User: How does a nanobody grip a surface where charged side chains crowd around a few greasy ones? The target is a YlxR domain-containing protein from Bacillota, possibly just one domain of it.

Target sequence: MKVRKMPLRKCIGCMESKPKKELIRIVRSKDGEMKLDVTGKSAGRGAYICNDMDCFKKMHKKKGLNKAFQQEVDEAIYKQLQEELIKNGE

Starting nanobody: QVKLEESGGGLVQAGRSLRLSCAASEHLDSFYSIGWFRQAPGKERESVAVIFWRGGSISYADSVKGRFTISRDNAKKTLYLQMNSLKPEDTAVYYCAAVPRGGYFKASWGQGTQVTVSS

Modelled complex:
Amino acid sequence: MKVRKMPLRKCIGCMESKPKKELIRIVRSKDGEMKLDVTGKSAGRGAYICNDMDCFKKMHKKKGLNKAFQQEVDEAIYKQLQEELIKNGE
Amino acid sequence: QVKLEESGGGLVQAGRSLRLSCAASEHLDSFYSIGWFRQAPGKERESVAVIFWRGGSISYADSVKGRFTISRDNAKKTLYLQMNSLKPEDTAVYYCAAVPRGGYFKASWGQGTQVTVSS
Repeated sequence: MKVRKMPLRKCIGCMESKPKKELIRIVRSKDGEMKLDVTGKSAGRGAYICNDMDCFKKMHKKKGLNKAFQQEVDEAIYKQLQEELIKNGE
Repeated sequence: QVKLEESGGGLVQAGRSLRLSCAASEHLDSFYSIGWFRQAPGKERESVAVIFWRGGSISYADSVKGRFTISRDNAKKTLYLQMNSLKPEDTAVYYCAAVPRGGYFKASWGQGTQVTVSS
């Protein structure tokens, strides 16, 4: 019996590959704006992170969103996304 | 366009207090978040204290907990930062920043106010 292989994505915090469904997608619009993409269906470039504050902190320290999206990302946006991740876990 | 204007910065001796104000062009409840950030010479900008609209939660940087207090007056469209027990390490340009409510997050920034803490 073949095990169906789930799509994998790399967490930009811990850099481990995990099933996409276990990760939170952060999406960037064409105008460089961002949000958490809870549906997974928002148009735009995506980056993935564990639903884990330690991963967010690691990603933040190394400017993971700046690297993933090849743009400057304001500290206010990092802070807002962090709060969204906290609320998502509640 | 959201406009933010900081005031209240200055030169102060260590151990003393300052209060910063940020006047916003919009009602503060029109933001996902609004808060204070700072940038010391040669360092990256960092968050200091942020109020989030949903749940009313407040986040403080570890370095300022117990010394700084963020508050707001919605009627005056004004955000405050009370800075007590100031240290030379608190020397920085302090910025007000807001994330307006909408589909995607984007930030609006004030021009900054200088705080200099002498020993």

Expert: It has to cover the nonpolar patches while giving nearby polar groups a partner or access to water. The site combines a target helix, including Ala76, Ile77, Gln80 and Glu83, with a strand region around Met34. All structures and binding outcomes here come from computation, not measurement. Numbering runs sequentially along each chain, without an antibody scheme, and every replacement is in the nanobody. Each mutant is compared with its parent, the best design so far.

User: What happens with Ser57→Arg and Val99→Ile? In CDR2, Ser57 hydrogen-bonds to target Glu83, while Val99 in CDR3 rests against target Ala76 and Gln80.

Expert: The pair is expected to enhance affinity and becomes the parent. Arg57 forms a salt bridge with Glu83, and Ile99 reaches target Ile77, which the binder's Phe105 stops touching. Charge pairing or the added nonpolar bulk could be responsible.

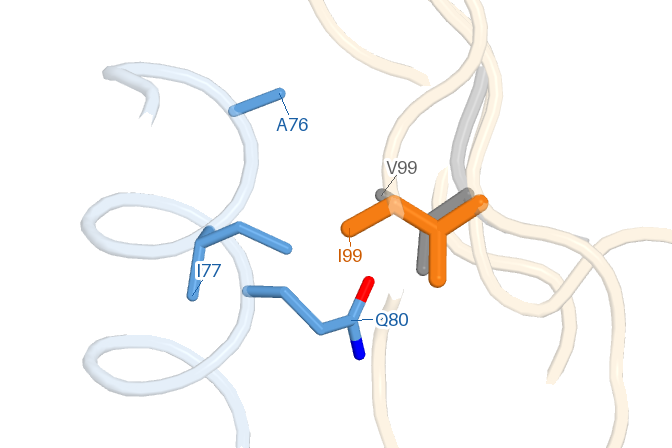
Val99→Ile beside Ala76, Ile77 and Gln80, with the old side chain gray, the new one orange and target residues blue. Throughout, dashed lines are the polar contacts of just the one model drawn; some don't hold up in repeat predictions, and the text doesn't count them.

User: And Arg54→Tyr with Ile99→Ala? Arg54, in CDR2, makes a backbone hydrogen bond to target Lys87, and Ile99 covers target Ala76, Ile77 and Gln80.

Expert: This mutant comes out far behind in the prediction, with no reliable binding arrangement. Alanine may leave a gap against the helix, though the tyrosine could also be at fault.

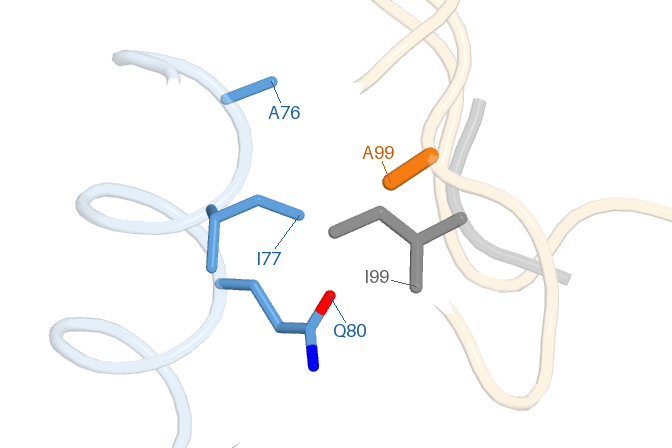
Ile99→Ala with target Ala76, Ile77 and Gln80.

User: Phe105 in CDR3 pairs its backbone with that of target Met34, and contacts Met34, Lys35, Gln80, Leu81 and Glu84. What does Phe105→Met do?

Expert: It is expected to reduce affinity. Met105 still meets Met34, Gln80 and Leu81, but loses the other contacts and the backbone hydrogen bond. A flexible chain may hold the loop less steadily between strand and helix.

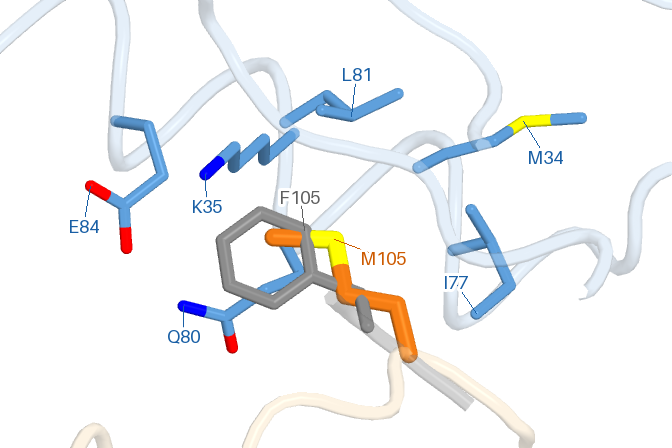
Phe105→Met amid target Met34, Lys35, Gln80, Leu81 and Glu84.

User: Consider Tyr32→Phe, Ser33→Gly, Phe52→Ile and Phe105→His together. In CDR1, Tyr32 grazes target Gln80 and Ser33 hydrogen-bonds to it. Phe52 in CDR2 lies over target Lys79, Gln80 and Glu83, and Phe105 spans strand and helix.

Expert: The combination is predicted to be very damaging, and the model finds no convincing complex. Removing the serine hydroxyl and both existing phenyl rings plausibly strips away too much, but no single replacement can be blamed.

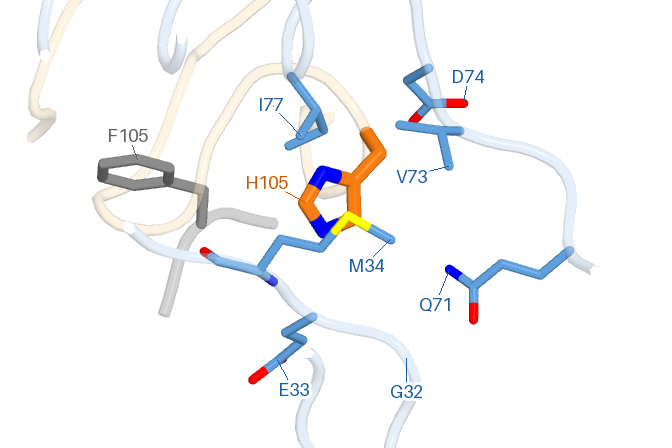
Phe105→His, laid onto the parent's pose, near target Glu33, Met34, Asp74 and Ile77.

User: What about Tyr32→Ile, Arg54→His, Arg57→Ala and Lys106→Arg? On the target, Tyr32 brushes Gln80, Arg54 bonds to Lys87, Arg57 pairs with Glu83, and CDR3's Lys106 leans against Glu33.

Expert: The prediction puts this mutant behind. Ile32 contacts Gln80, His54 contacts Lys87, and Arg106 gains a salt bridge to Glu33. However, Ala57 hardly reaches Glu83, and the binder's Ala107 leaves target Ile77. The new ion pair may not repay the lost one, although the effects cannot be separated.

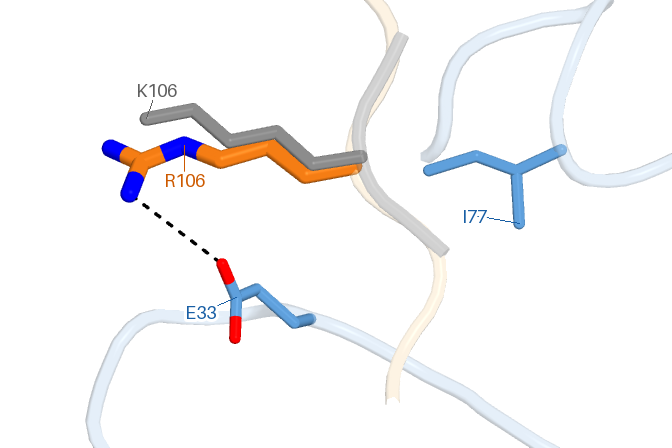
Lys106→Arg with target Glu33 and Ile77.

User: How does Ser33→Thr fare, given the serine's hydrogen bond to target Gln80?

Expert: A large drop in affinity is expected. Thr33 keeps that bond, so the contacts do not explain the result. Perhaps there is no room for the extra methyl group.

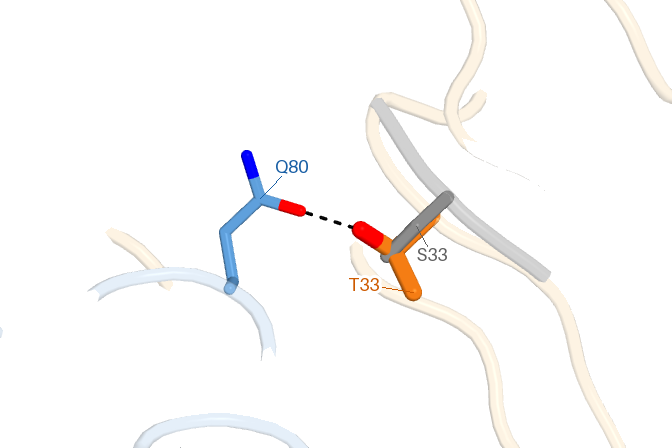
Ser33→Thr next to target Gln80.

User: Suppose we combine Arg54→Tyr with Ile99→Tyr, where the parent meets target Lys87 and the Ala76, Ile77 and Gln80 patch, respectively?

Expert: That falls far behind in the prediction. Tyr54 has no lasting partner, while Tyr99 touches target Glu33, Ile77 and Gln80 and hydrogen-bonds to the Met34 backbone. The nanobody shifts, losing contacts that include the salt bridge from its Glu44 to target Lys63. The ring at 99 may be too large, but Tyr54 again clouds the comparison.

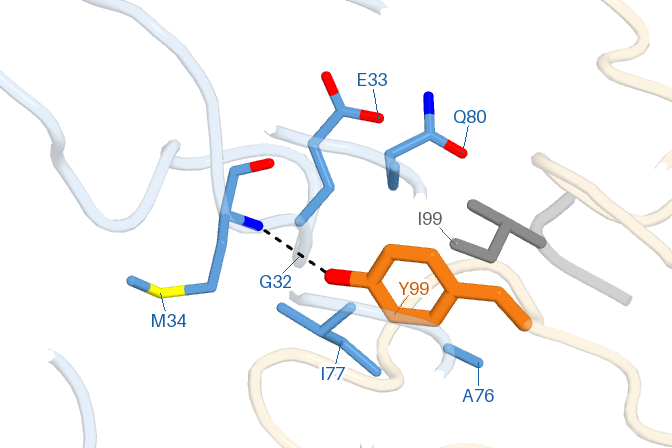
Ile99→Tyr among target Glu33, Met34, Ala76, Ile77 and Gln80.

User: What of Phe105→Tyr, at the ring that reaches from target Met34 to Leu81?

Expert: It is predicted to be tolerated, with no clear gain, so the parent stays. Yet Tyr105 only skims target Glu33 and Ile77, and the binder's Lys106 and Ala107 lose their respective contacts with those residues. This sparser interface does not account for the even result.

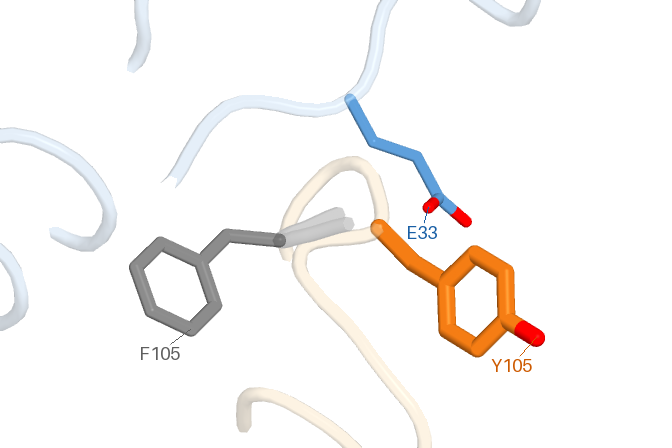
Phe105→Tyr near target Glu33, with the parent laid onto the new pose.

User: And Ser33→Val, at the hydrogen bond to target Gln80?

Expert: The replacement is predicted to be severely damaging, leaving no trustworthy pose. Valine branches like threonine and also lacks a hydroxyl. Together, these mutants suggest a tight spot suited to a small, unbranched polar residue.

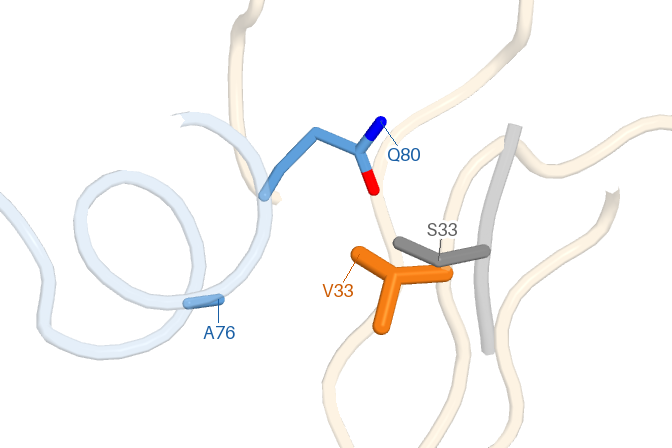
Ser33→Val beside target Ala76 and Gln80.

User: Tyr104 in CDR3 lies across target Val27, Ser29, Glu33, Met34 and Lys35, and hydrogen-bonds to the Ala43 backbone. What follows from Tyr104→Asp?

Expert: Expected affinity falls sharply, and the modelled placement becomes uncertain. Aspartate probably cannot cover this broad surface, and it would bring negative charge near Glu33.

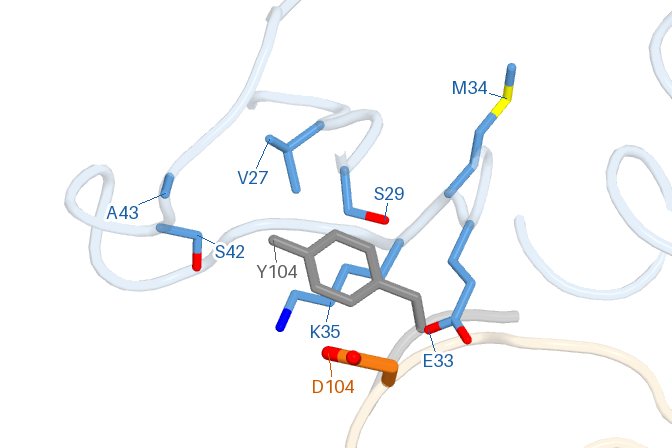
Tyr104→Asp with target Val27, Ser29, Glu33, Met34, Lys35 and Ala43.

User: How about Phe105→His with Lys106→His? The phenylalanine sits between target Met34 and the helix, and the lysine touches target Glu33.

Expert: The pair comes out far behind in the prediction. His105 contacts target Gly32 instead, and His106 only brushes target Asp74 and Ile77. The binder's Tyr104 loses Val27, Ser29 and Ala43. New contacts, from binder Val50 to Lys79 and the Ala107 backbone to Asp74, apparently cannot offset this rearrangement of CDR3.

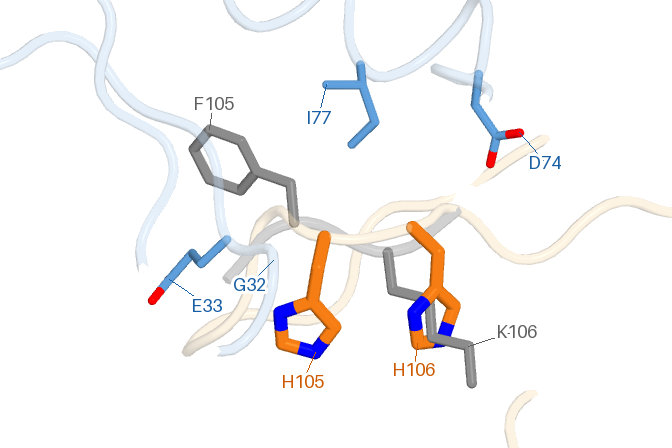
Phe105→His and Lys106→His near target Gly32, Glu33, Asp74 and Ile77, with the parent laid onto the new pose.

User: What does Tyr104→Trp do, where the tyrosine covers the target's strands and bonds to its Ala43?

Expert: It is predicted to be advantageous and is carried forward in the parent. Trp104 gives up the Ala43 hydrogen bond, but keeps the other contacts and adds target Arg28. Alongside the aspartate result, this suggests that broad aromatic coverage matters more than that bond.

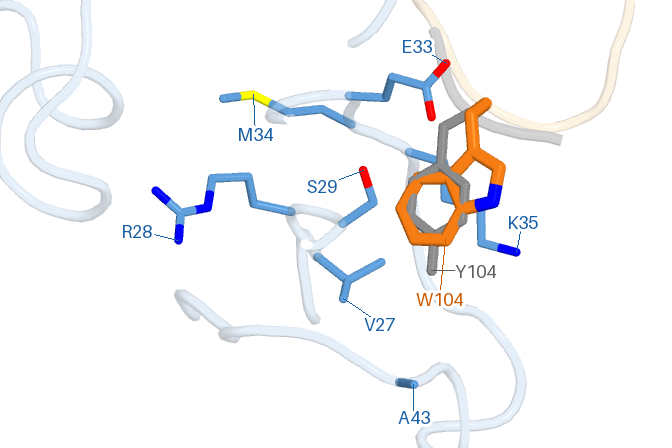
Tyr104→Trp over target Val27, Arg28, Ser29, Glu33, Met34 and Lys35.

User: Take Phe105→Leu with Ala107→Pro. Phe105 lies against target Met34, Lys35, Gln80, Leu81 and Glu84, while Ala107 in CDR3 touches target Asp74.

Expert: Predicted affinity is essentially unchanged, and neither replacement is kept. Leu105 retains the Met34 backbone bond and trades Glu84 for Ile77. Pro107 adds target Ala76 and Ile77, and the binder's Lys106 gains a salt bridge to Glu33. These gains may balance the loss of the ring.

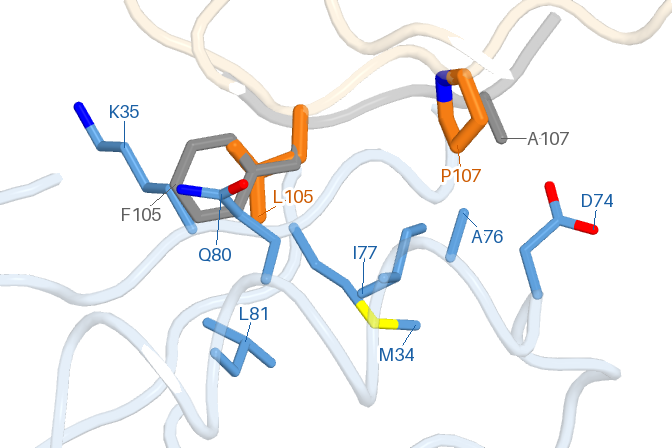
Phe105→Leu and Ala107→Pro with target Met34, Asp74, Ala76, Ile77 and Leu81.

User: And Gly55→Ser with Phe105→Leu? Gly55 in CDR2 has no consistent target partner, and Phe105 has the contacts just described.

Expert: This pairing is expected to reduce affinity. Ser55 hydrogen-bonds to target Glu83, while Leu105 keeps the backbone bond but reaches neither Glu84 nor Ile77. Leucine may carry a cost that proline offset before, though serine's effect is not isolated.

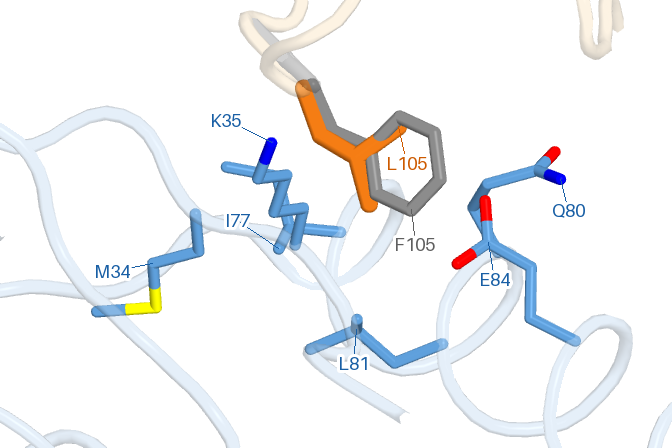
Phe105→Leu among target Met34, Lys35, Gln80, Leu81 and Glu84.

User: What comes of Trp53→Leu, Gly55→Ser, Ile99→Val and Gly103→Pro? Trp53 and Gly55 in CDR2 lack steady target contacts, Ile99 meets target Ala76, Ile77 and Gln80, and Gly103 in CDR3 grazes target Lys35.

Expert: The mutant comes out ahead in the prediction and takes over as parent. Ser55 bonds to target Glu83, Leu53 stays out of contact, and Pro103 still grazes Lys35. Val99 gives up Ile77, and the binder's Phe52 loses Gln80. The new bond or a loop stiffened by proline might help, but the credit belongs to the set.

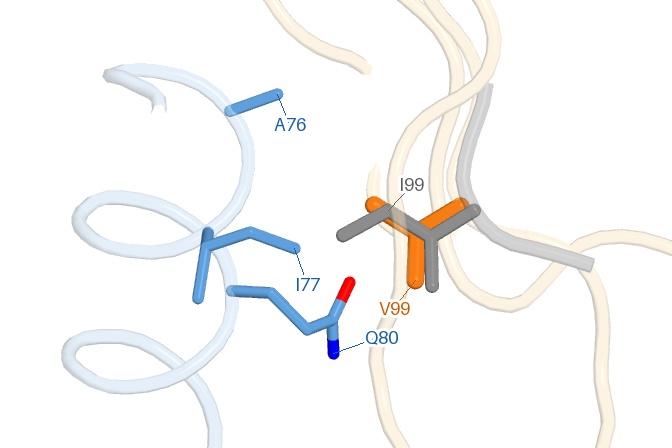
Ile99→Val beside target Ala76, Ile77 and Gln80.

User: Val99 now rests against target Ala76 and Gln80. What about Val99→Gln?

Expert: A steep loss of affinity is predicted, with no dependable pose. Glutamine is longer and polar, and the position seems to favor a compact, branched hydrocarbon such as valine or isoleucine.

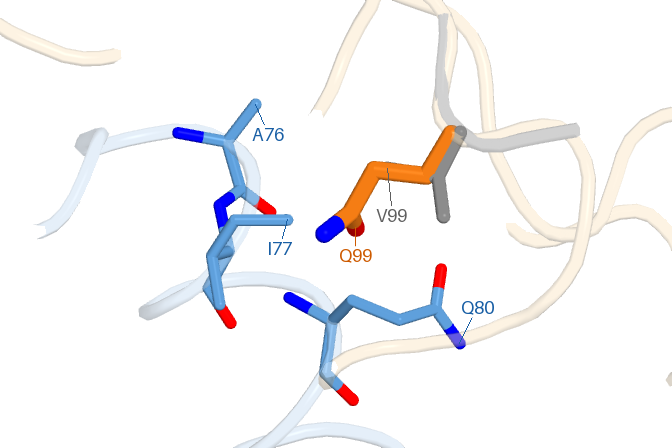
Val99→Gln, laid onto the parent's pose, with target Ala76, Ile77 and Gln80.

User: And Phe52→Trp with Pro103→Gly? Phe52 contacts target Lys79 and Glu83, and Pro103 lightly touches target Lys35.

Expert: Together they are predicted to be highly damaging. Both positions keep their contacts, but the binder's Ser55, Arg57 and Ser59 lose their polar links to target Glu83, Glu90 and Lys79, respectively. The larger ring may displace CDR2, or glycine may loosen CDR3.

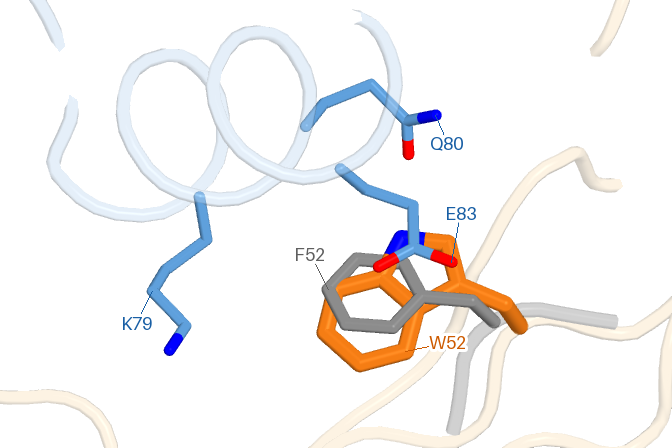
Phe52→Trp against target Lys79, Gln80 and Glu83.

User: Which design is best overall?

Expert: It is the one carrying Trp53→Leu, Gly55→Ser, Ser57→Arg, Gly103→Pro and Tyr104→Trp, with position 99 back at valine. It comes out far ahead of the start in the prediction, and its interface is modelled with confidence.

Final nanobody: QVKLEESGGGLVQAGRSLRLSCAASEHLDSFYSIGWFRQAPGKERESVAVIFLRSGRISYADSVKGRFTISRDNAKKTLYLQMNSLKPEDTAVYYCAAVPRGPWFKASWGQGTQVTVSS

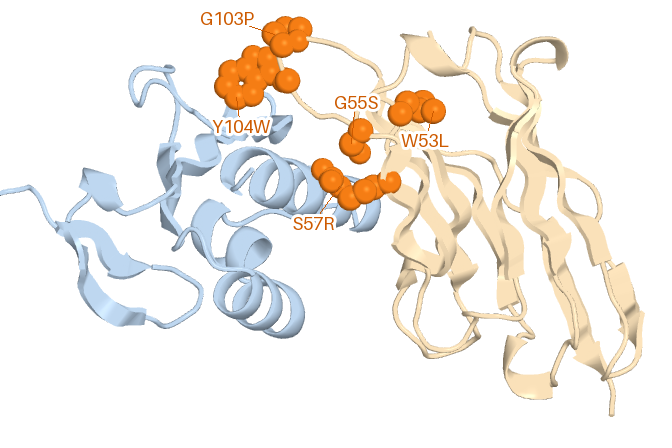
The whole final complex, with the target pale blue, the binder pale orange and side chains that differ from the start as orange spheres.

User: So what does this target want from a binder?

Expert: The predictions favor a large aromatic at binder position 104, preferably tryptophan, over the target's strands. Phenylalanine suits 105, where it links target Met34 to the helix, although tyrosine is tolerated. Against that helix, they favor valine or isoleucine at 99 and serine at 33, bonded to target Gln80.

Around this core, the preferred CDR2 has Phe52 over target Lys79 and Glu83, Ser55 and Arg57 engaging Glu83, and Ser59 bonded to Lys79, though these were never varied alone. The framework adds Phe37 and Trp109 around target Ala76, and Glu44 opposite target Lys63.

The predictions argue against branching at 33, glutamine at 99, aspartate at 104 and methionine at 105. Alanine or tyrosine at 99, tyrosine at 54, histidine at 105 and tryptophan at 52 are also suspect, but only from combined replacements.